User: Which part of the target's surface does this binder cover? The target is the response regulator PleD from Planctomycetia, perhaps one domain of it, and the binder is a 90-residue minibinder. These are the sequences I have.
Target, PleD: MSDSTLPEGTHRILIADDNVANRELLEAYLAEIDCEIETSVDGQDTLDKIASFEPDVVLLDVMMPKLSGFEVCKQIKDNPDTSHVMVFVDVSNAFAMP
Binder, starting design: SPEEEEKAILILIILIALLIITIKALREAKEKGEEGDEEVKEIEKIIIKAAENALKIYKDPKFREITKRRFPKKFKKMEKLAEELMKELQ

Here is the predicted structure of the unmutated complex.
């Protein structure tokens, strides 16, 4: 009967992007949310950190050079232990390329 | 459930933030003379439609009432981002 007084939860967000400027931009947009942020720099690093950090949400850069965000997303969703993780595929870098 | 409602708000916040970033990247590409590609125009239409749909969810009176009452910190953040997205769509 008192759930309207519950404190807002802290969320665990993994930013999978190999570019520092992109990670910092995403962090800036998320800064005022009570969240714990971890970063990863390639597909395997992402999978390792999903296991160790246990994120609620992954922001996944499609343009990672070694293992694409699509391949990482498929592995996350095909694994029953991680299929519950919300994945956002970030395509913004495809348009910002020089 | 309260957990599902909080997750839905987080999802909307992240979606709006990504839409803002993507729209700004598209506009920067246009300023550099990269516009005119039929594929880029089609992607822009998709992104604008997604932004309009996200704002429709944000503007729903019942959603706003519940979010503001139960998750005021997330509502304040969402309101700030939604206002920025609306400016980008002008």

Advisor: It covers a largely greasy patch with a charged rim. In the target, the strand residues Val57, Leu59, Met86 and Phe88 form one part of the patch, and the helix residues Leu25, Tyr29 and Phe95 form another. The rim is made of loops carrying Glu8, His11, Glu32 and Asp34. The binder lays its long first helix over the greasy part, with Leu10, Ile11, Ile14, Leu18 and Ile21 among the residues facing the target. Its fourth helix brings Lys73, Lys74, Lys77 and Lys80 to the rim, and Glu84 to the target's Tyr29. All of this is computed: the structures and the outcomes we discuss come from models, not from measurements, so whether any design really binds is unknown. The starting design is the first parent, and a substitution is carried forward only if it is predicted to improve binding.

User: Start with Leu18, in the middle of the binder's first helix. Is binding better after Leu18Val, or not?

Advisor: Not. Predicted binding is worse, so the parent stays as it was. In the parent, Leu18 rests against the target's Phe88 and Asp90. Val18 loses both and only grazes the target's Leu59. Nearby, the binder's Leu15 picks up Phe88 and its Ile21 picks up Leu26, but these gains don't make up for the loss in the prediction. A likely reason is size: valine is shorter than leucine and fills less of the space there.

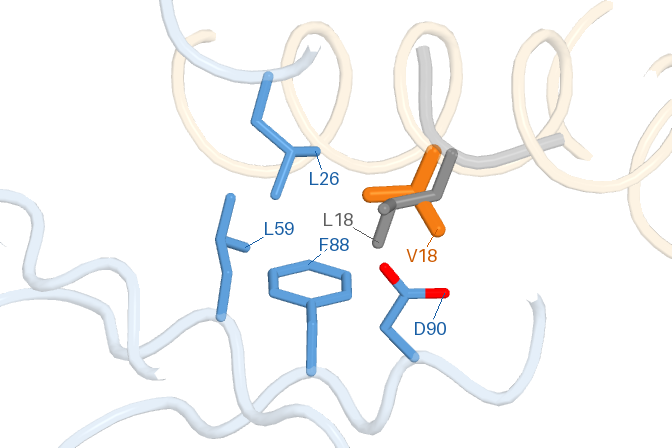
Close-up of Leu18Val, with the old side chain in gray, the new one in orange and the target's Leu26, Leu59, Phe88 and Asp90 in blue. In every panel, a dashed line is a polar contact in that particular model; the text counts only contacts that most of the models share.

User: Ile9 is on the same helix. If we swap in the Ile9Leu variant, does the binder hold onto the target any differently?

Advisor: Not really; the predicted hold is about the same, and the parent is kept. Ile9 has no steady contact with the target, and neither does Leu9. The substitution also trades one greasy side chain for another of the same size, so a flat result is what one would expect.

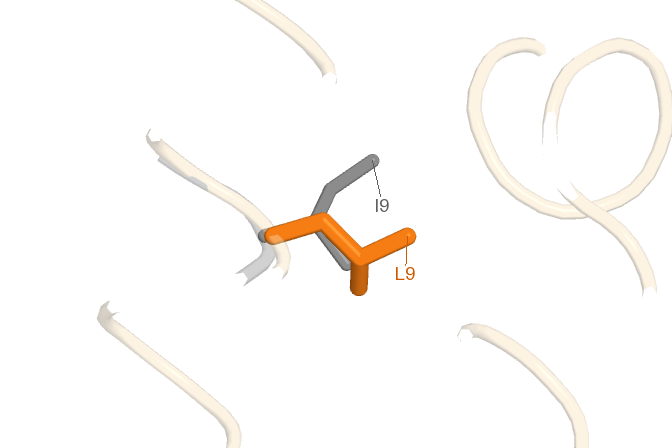
Close-up of Ile9Leu, where no target residue is close enough to be drawn.

User: Now the fourth helix, at the charged rim. What is the net effect on binding when the parent is altered to give the Lys74Ala variant?

Advisor: A net loss in predicted binding, so the parent stands. Lys74 forms a salt bridge with the target's Glu8, and its backbone also hydrogen-bonds to that residue. Ala74 keeps no steady contact with the target at all. The probable cause is the missing charge: alanine is small and neutral, with nothing to offer an acidic partner.

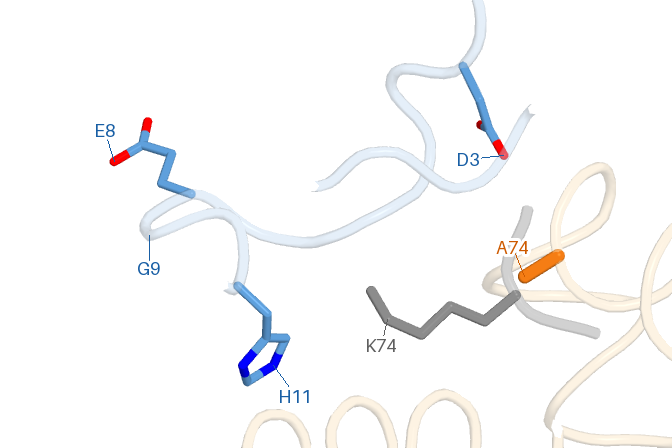
Close-up of Lys74Ala, with the target's Asp3, Glu8, Gly9 and His11.

User: What if the positive charge stays but the side chain changes? Is binding to the target enhanced by the Lys74Arg variant?

Advisor: Yes, enhanced, according to the prediction, and this design becomes the new parent. The contacts are exchanged rather than simply added. Lys74's salt bridge and backbone hydrogen bond to the target's Glu8 both go, and Arg74 hydrogen-bonds to the target's His11 instead. Elsewhere, the binder's Glu84 now also lies against the target's Tyr29, while its Lys77 lets go of Ile33. Arginine keeps the positive charge beside an acidic rim, which may help, but the contacts alone don't show why it should do better than lysine.

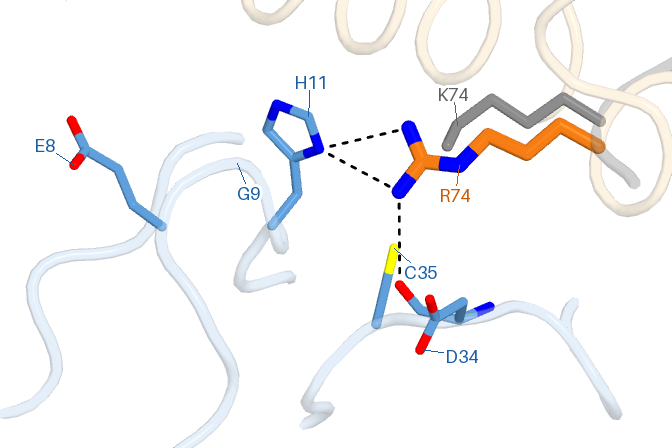
Close-up of Lys74Arg, with the target's Glu8, Gly9, His11, Asp34 and Cys35.

User: Glu84, near the end of the fourth helix, faces an aromatic residue of the target, Tyr29. I would appreciate it if you could let me know whether the Glu84Tyr substitution tends to improve or spoil binding to the target.

Advisor: It tends to spoil it, in the prediction, and the parent is unchanged. Glu84 both hydrogen-bonds to the target's Tyr29 and rests against it. Tyr84 gives up the hydrogen bond and makes only slight contact with the same residue. The binder's Lys77 regains Ile33, but Leu10 and Ile13 lose that residue and Lys7 loses His11. The lost hydrogen bond is a plausible reason, since the larger aromatic ring does not replace it with firm packing.

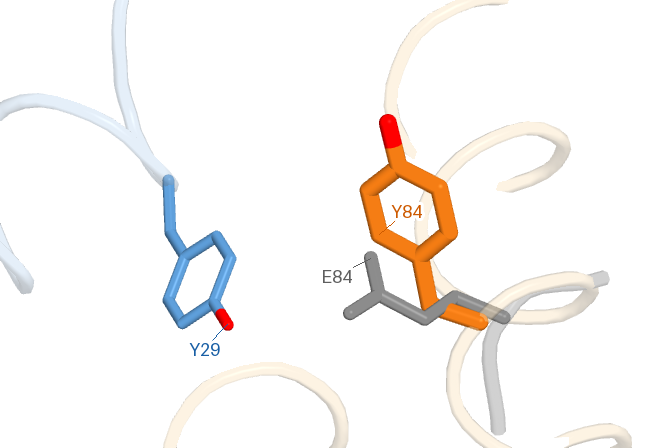
Close-up of Glu84Tyr, with the target's Tyr29.

User: The next design makes three substitutions at once: Glu6Asp + Leu15Ser + Glu84Gln. The first two are on the first helix, the last on the fourth. I'm curious whether it leaves the target bound more firmly than the parent does.

Advisor: No, less firmly, by prediction, so none of the three is carried forward. Glu6 lies against the target's His11, and the shorter Asp6 only brushes it. Position 15 has a faint contact with the target's Phe88 both before and after. Gln84 keeps the hydrogen bond to the target's Tyr29 but loses the packing against it. The binder's Leu10 also drops its contact with Ile33. Weaker contact at two of the altered positions fits the result, but the design can't tell us how much each substitution contributes.

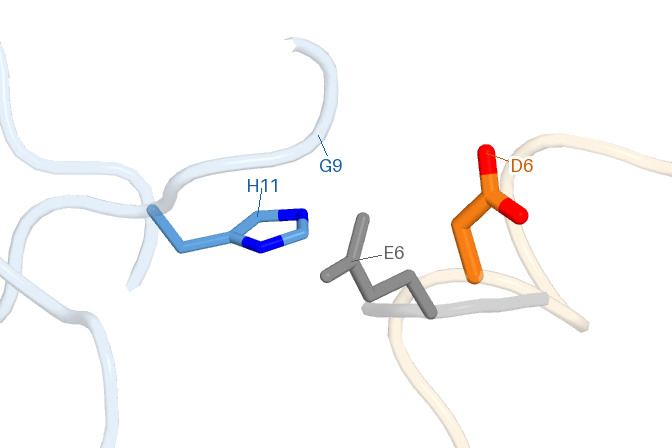
Close-up of Glu6Asp, with the target's Gly9 and His11.

User: Back to the middle of the first helix, where Ile20 faces the target's Tyr29. Is binding better after Ile20Pro, or not?

Advisor: Not. It's far worse in the prediction, and the parent holds its place. Ile20 packs against the target's Tyr29, whereas with Pro20 the model no longer places the binder on the target with any confidence, so there are no new contacts to read. The likely trouble is the helix itself: proline in the middle of a helix tends to break or kink it, and this helix carries most of the greasy contacts.

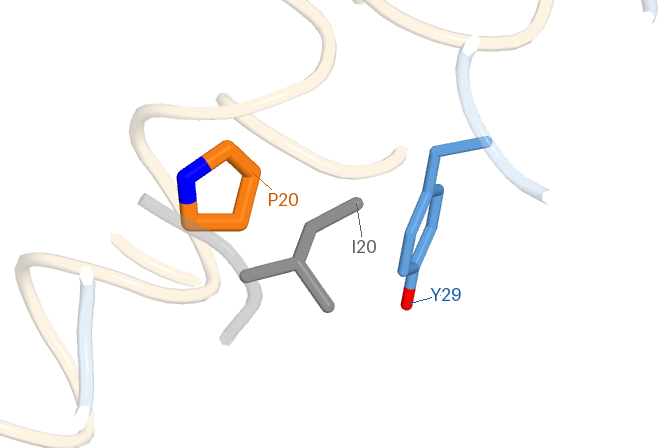
Close-up of Ile20Pro, with the target's Tyr29.

User: Another triple: Leu18Gln + Lys24Phe + Leu81Phe, two on the first helix and one on the fourth. If we swap in that variant, does the binder hold onto the target any differently?

Advisor: Yes, it loses hold, and by a large margin in the prediction. The parent remains. Before the change, Leu18 sits against the target's Phe88 and Asp90, Lys24 hydrogen-bonds to Tyr29, and Leu81 packs against that same tyrosine. Afterwards the model finds no trustworthy placement for the binder. The design puts a polar side chain where a greasy one was and removes a hydrogen-bonding one, which may be part of the problem, but the three can't be separated here.

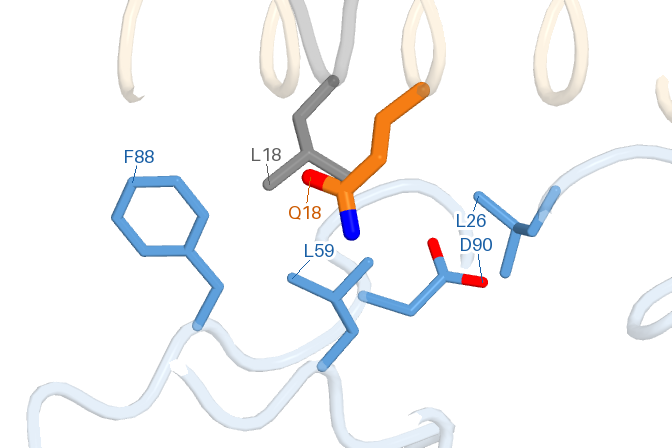
Close-up of Leu18Gln, with the target's Leu26, Leu59, Phe88 and Asp90.

User: Ile11 is on the first helix too, over the target's strands. What is the net effect on binding when the parent is altered to give the Ile11Tyr variant?

Advisor: A net gain in predicted binding, and Tyr11 is carried forward in the new parent. Ile11 packs against the target's Met86 and Phe88. Tyr11 keeps both and adds Val57. One contact is lost further along, between the binder's Ala25 and the target's Ser92. The probable benefit is reach: tyrosine is larger than isoleucine, and its aromatic ring suits a greasy surface.

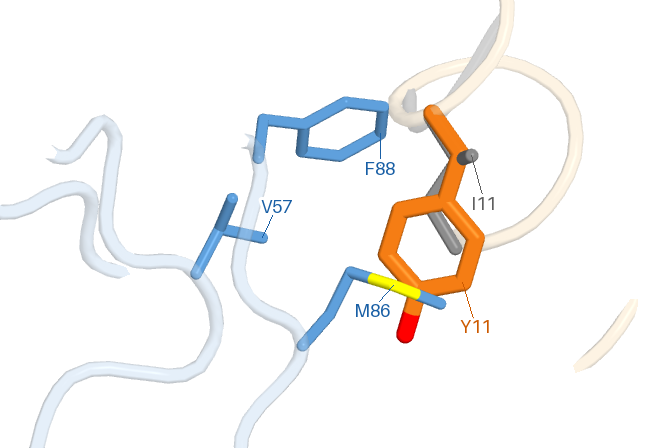
Close-up of Ile11Tyr, with the target's Val57, Met86 and Phe88.

User: With that parent, return to position 18. Is binding to the target enhanced by the Leu18His variant?

Advisor: No, strongly diminished, in the prediction, so Leu18 stays. In this parent it packs against the target's Leu59, Phe88 and Asp90. His18 keeps Leu59 and Phe88, loses Asp90, and its side chain gains a hydrogen bond to the backbone of Leu60. The whole binder shifts, however. Its Tyr11 leaves Phe88 for His11, Leu10 loses Cys35 and Glu6 loses His11, while Ile21 and Leu26 find Asn22 and Met63. Histidine is more polar than leucine, so it probably fits this greasy spot poorly, and one new hydrogen bond doesn't compensate.

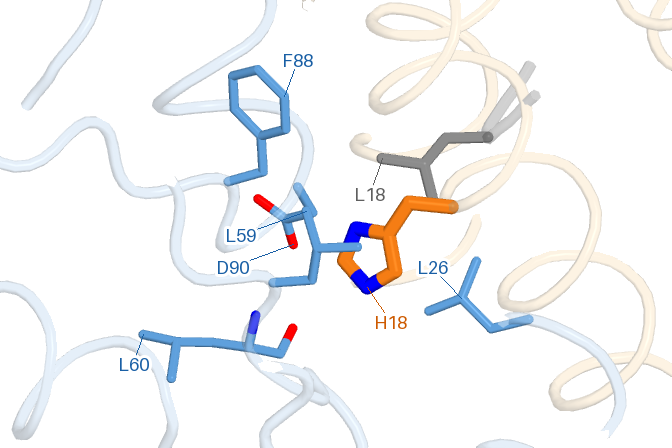
Close-up of Leu18His, with the target's Leu26, Leu59, Leu60, Phe88 and Asp90.

User: Lys30 is towards the far end of the first helix. I would appreciate it if you could let me know whether the Lys30Ile substitution tends to improve or spoil binding to the target.

Advisor: It seems to do neither; predicted binding is about the same, and the parent is kept. Lys30 makes no steady contact with the target and Ile30 makes none either. Going from charged to greasy is a big change in chemistry, but at a position away from the target it has little to act on.

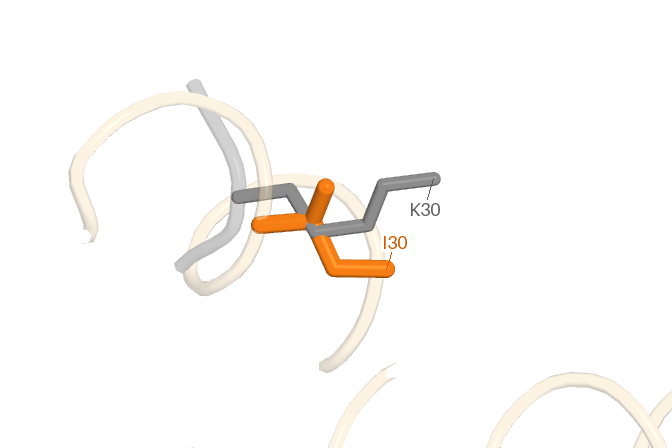
Close-up of Lys30Ile, where no target residue is close enough to be drawn.

User: Ile43 is on the second helix, against the target's Phe95. I'm curious about whether Ile43Phe leaves the target bound more firmly than the parent does.

Advisor: No, about as firmly, by prediction, so the parent is unchanged. Ile43 packs against the target's Phe95. Phe43 keeps that contact and adds Val91, as a larger side chain might. Yet the extra contact brings no predicted gain, and the contacts don't say why.

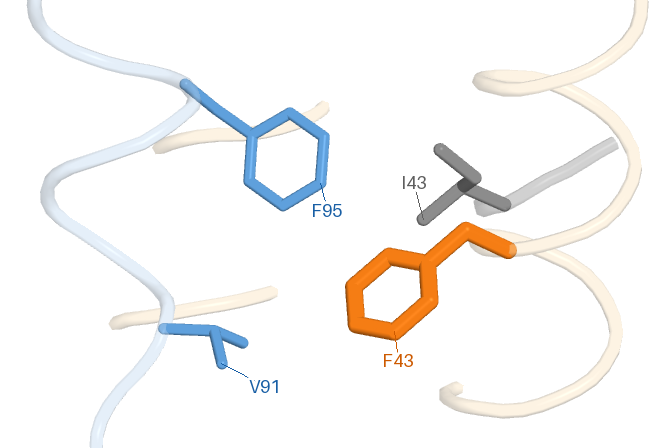
Close-up of Ile43Phe, with the target's Val91 and Phe95.

User: Leu10 is near the start of the first helix, by the target's His11 and Cys35. Is binding better after Leu10Lys, or not?

Advisor: Not. It's far worse in the prediction, and the parent stands. Leu10 packs against the target's His11 and Cys35. With Lys10, the model can't settle on a reliable position for the binder, so no replacement contacts can be described. A charged side chain is probably a poor stand-in for a greasy one that is packed against the target.

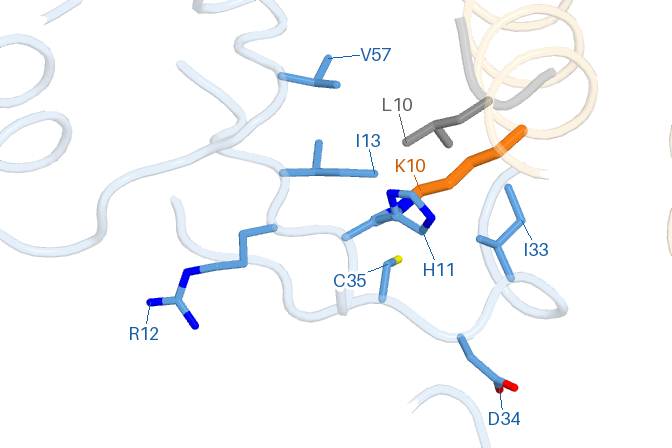
Close-up of Leu10Lys, with the target's His11, Arg12, Ile13, Ile33, Asp34, Cys35 and Val57.

User: Position 84 again, this time with the largest aromatic side chain. If we swap in the Glu84Trp variant, does the binder hold onto the target any differently?

Advisor: Yes, it loses hold, in the prediction, and Glu84 remains in the parent. Trp84 still packs against the target's Tyr29, but Glu84's hydrogen bond to that residue is gone. The binder's Lys24 loses its own hydrogen bond to Tyr29 as well, while Lys77 gains contact with Ile33. The likely cost is polar: tryptophan has the size to pack, but the hydrogen bonding around the tyrosine is lost.

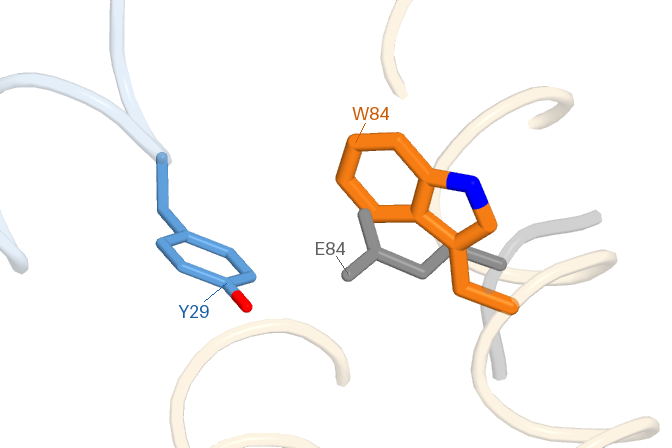
Close-up of Glu84Trp, with the target's Tyr29.

User: Now three together: Ala17Ile on the first helix, Arg69Ile on the third and Arg74Lys on the fourth, which puts lysine back at 74. What is the net effect on binding when the parent is altered to give the Ala17Ile + Arg69Ile + Arg74Lys variant?

Advisor: A net gain in predicted binding, and all three enter the new parent. Ala17 touches the target's Tyr29; Ile17 touches Tyr29 and Leu30. Position 69 has no steady contact with the target before or after. Arg74 has a hydrogen bond to His11; Lys74 keeps one, packs against that histidine too, and regains a backbone hydrogen bond to Glu8. The binder's Phe71 and Lys73 also gain contacts with Glu8, and Ala25 regains Ser92, while Lys7, Leu10 and Lys77 lose His11, Cys35 and Leu30 respectively. The larger greasy side chain at 17 may help, but no variant isolates it, so the credit belongs to the set.

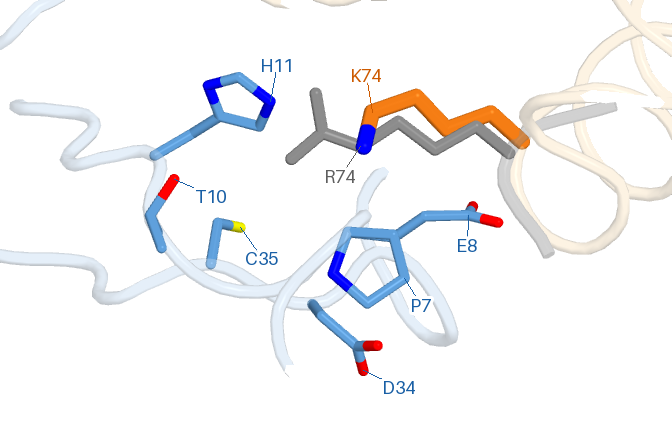
Close-up of Arg74Lys, with the target's Pro7, Glu8, Thr10, His11, Asp34 and Cys35.

User: Does position 18 tolerate something small and polar in this parent? Is binding to the target enhanced by the Leu18Ser variant?

Advisor: No, it's greatly diminished, by prediction, and Leu18 stays in the parent. Leu18 packs against the target's Phe88 and Asp90, while Ser18 makes no steady contact. The binder's Thr22 also loses the target's Phe95. Serine is both smaller and more polar than leucine, so it probably leaves the greasy surface uncovered.

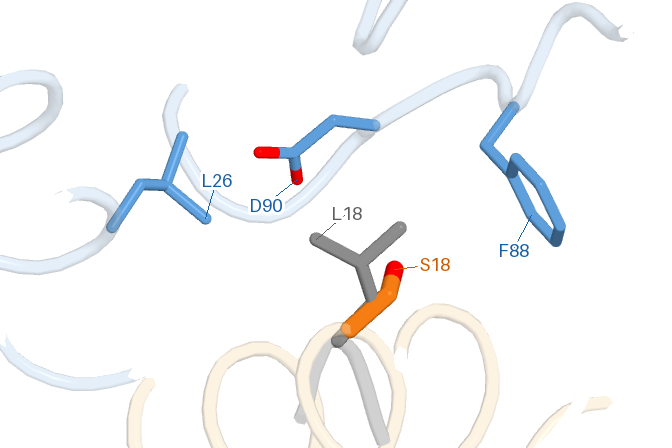
Close-up of Leu18Ser, with the target's Leu26, Phe88 and Asp90.

User: Leu26 is two turns further along, against the target's Phe95. I would appreciate it if you could let me know whether the Leu26Gln substitution tends to improve or spoil binding to the target.

Advisor: It seems to do neither; the prediction is about the same, and the parent keeps Leu26. Both Leu26 and Gln26 pack against the target's Phe95. Glutamine is polar, but its side chain is long enough to maintain that contact, which may be why this position is more forgiving than 18.

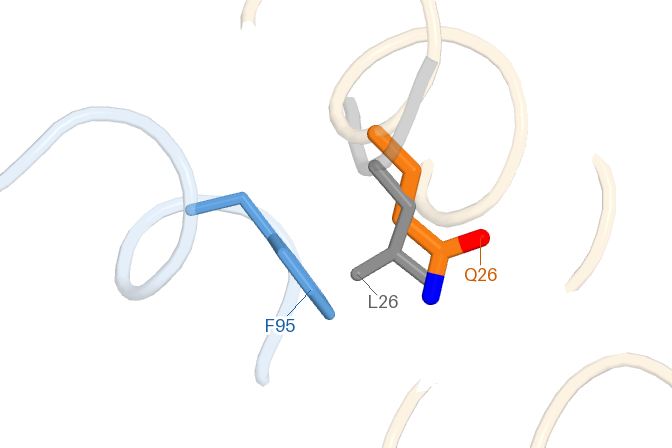
Close-up of Leu26Gln, with the target's Phe95.

User: Lys45 is on the second helix. I'm curious about whether Lys45Glu leaves the target bound more firmly than the parent does.

Advisor: No, about as firmly, in the prediction, so the parent doesn't change. Neither Lys45 nor Glu45 makes steady contact with the target. Even a reversed charge appears to matter little at this distance from the interface.

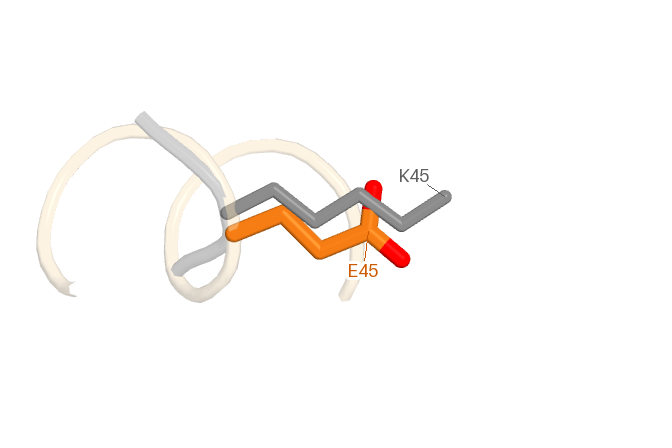
Close-up of Lys45Glu, where no target residue is close enough to be drawn.

User: Lys73 is at the charged rim, next to Lys74. Is binding better after Lys73Arg, or not?

Advisor: Not better; predicted binding is about the same, and the parent is kept. Lys73 has a salt bridge with the target's Asp34, and it also packs against Glu8 and hydrogen-bonds to it through its backbone. Arg73 keeps only the salt bridge. Since both side chains are positively charged, the retained pairing with Asp34 may be what holds the prediction level.

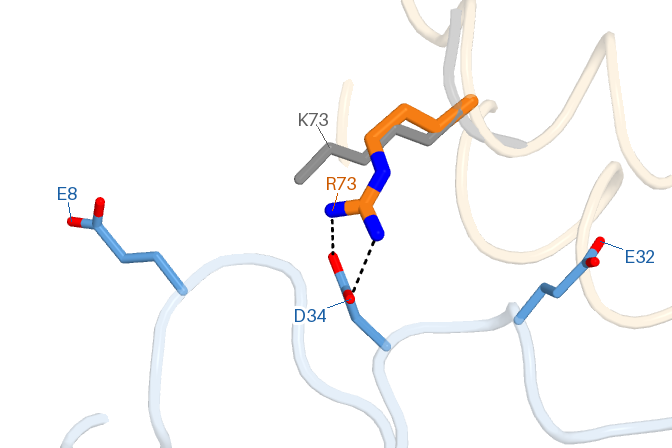
Close-up of Lys73Arg, with the target's Glu8, Glu32 and Asp34.

User: Which design is the overall best, then, and how does it differ from the start?

Advisor: It is the parent that carries Ile11Tyr, Ala17Ile and Arg69Ile. Position 74 went from lysine to arginine and back, so it matches the start. This design is predicted to bind far better than the starting one, and the model is confident of its interface.
Final design: SPEEEEKAILYLIILIILLIITIKALREAKEKGEEGDEEVKEIEKIIIKAAENALKIYKDPKFREITKIRFPKKFKKMEKLAEELMKELQ

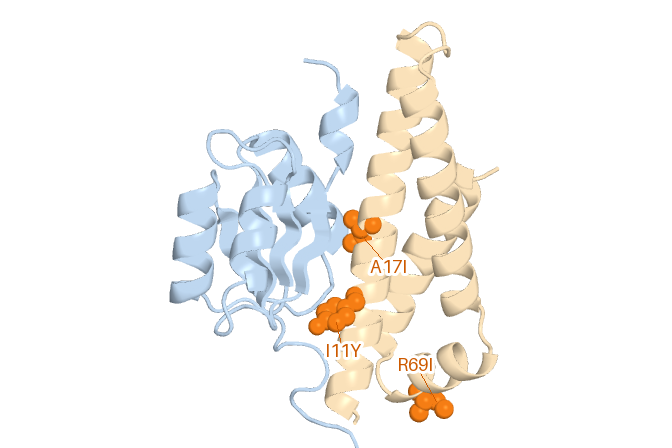
The whole final complex, with the target in pale blue, the binder in pale orange, and the side chains that differ from the start, at positions 11, 17 and 69, as orange spheres.

User: What does this target want from a binder?

Advisor: The predictions favor a long, unbroken first helix that sets greasy side chains on the target's strands and on Tyr29. Position 18 is the most clearly tested. It wants leucine against Phe88 and Asp90: valine is predicted to be worse, and histidine and serine far worse. Position 10 also wants a greasy side chain, not a charged one. Position 11 favors a large aromatic that spans Val57, Met86 and Phe88. Isoleucine at 17 looks promising, but it was only tried alongside two other changes. Proline at 20 is to be avoided.

The fourth helix should answer the acidic rim with positive charge. Position 74 needs a side chain that can reach Glu8 or His11. Alanine is predicted to be worse, while the choice between lysine and arginine remains open: arginine did better alone, and lysine returned as part of a favorable set. At 73, lysine and arginine look equivalent, and both pair with Asp34. Position 84 favors glutamate, which both packs against Tyr29 and hydrogen-bonds to it. Tyrosine and tryptophan there lose the hydrogen bond and are predicted to be worse; glutamine was only tried in a weaker triple.

Near Phe95, positions 26 and 43 are more tolerant of the changes tried. Positions 9, 30 and 45 don't touch the target, and changing them is predicted to do little. The predictions favor spending effort where side chains meet the target, and matching greasy to greasy and positive to acidic there.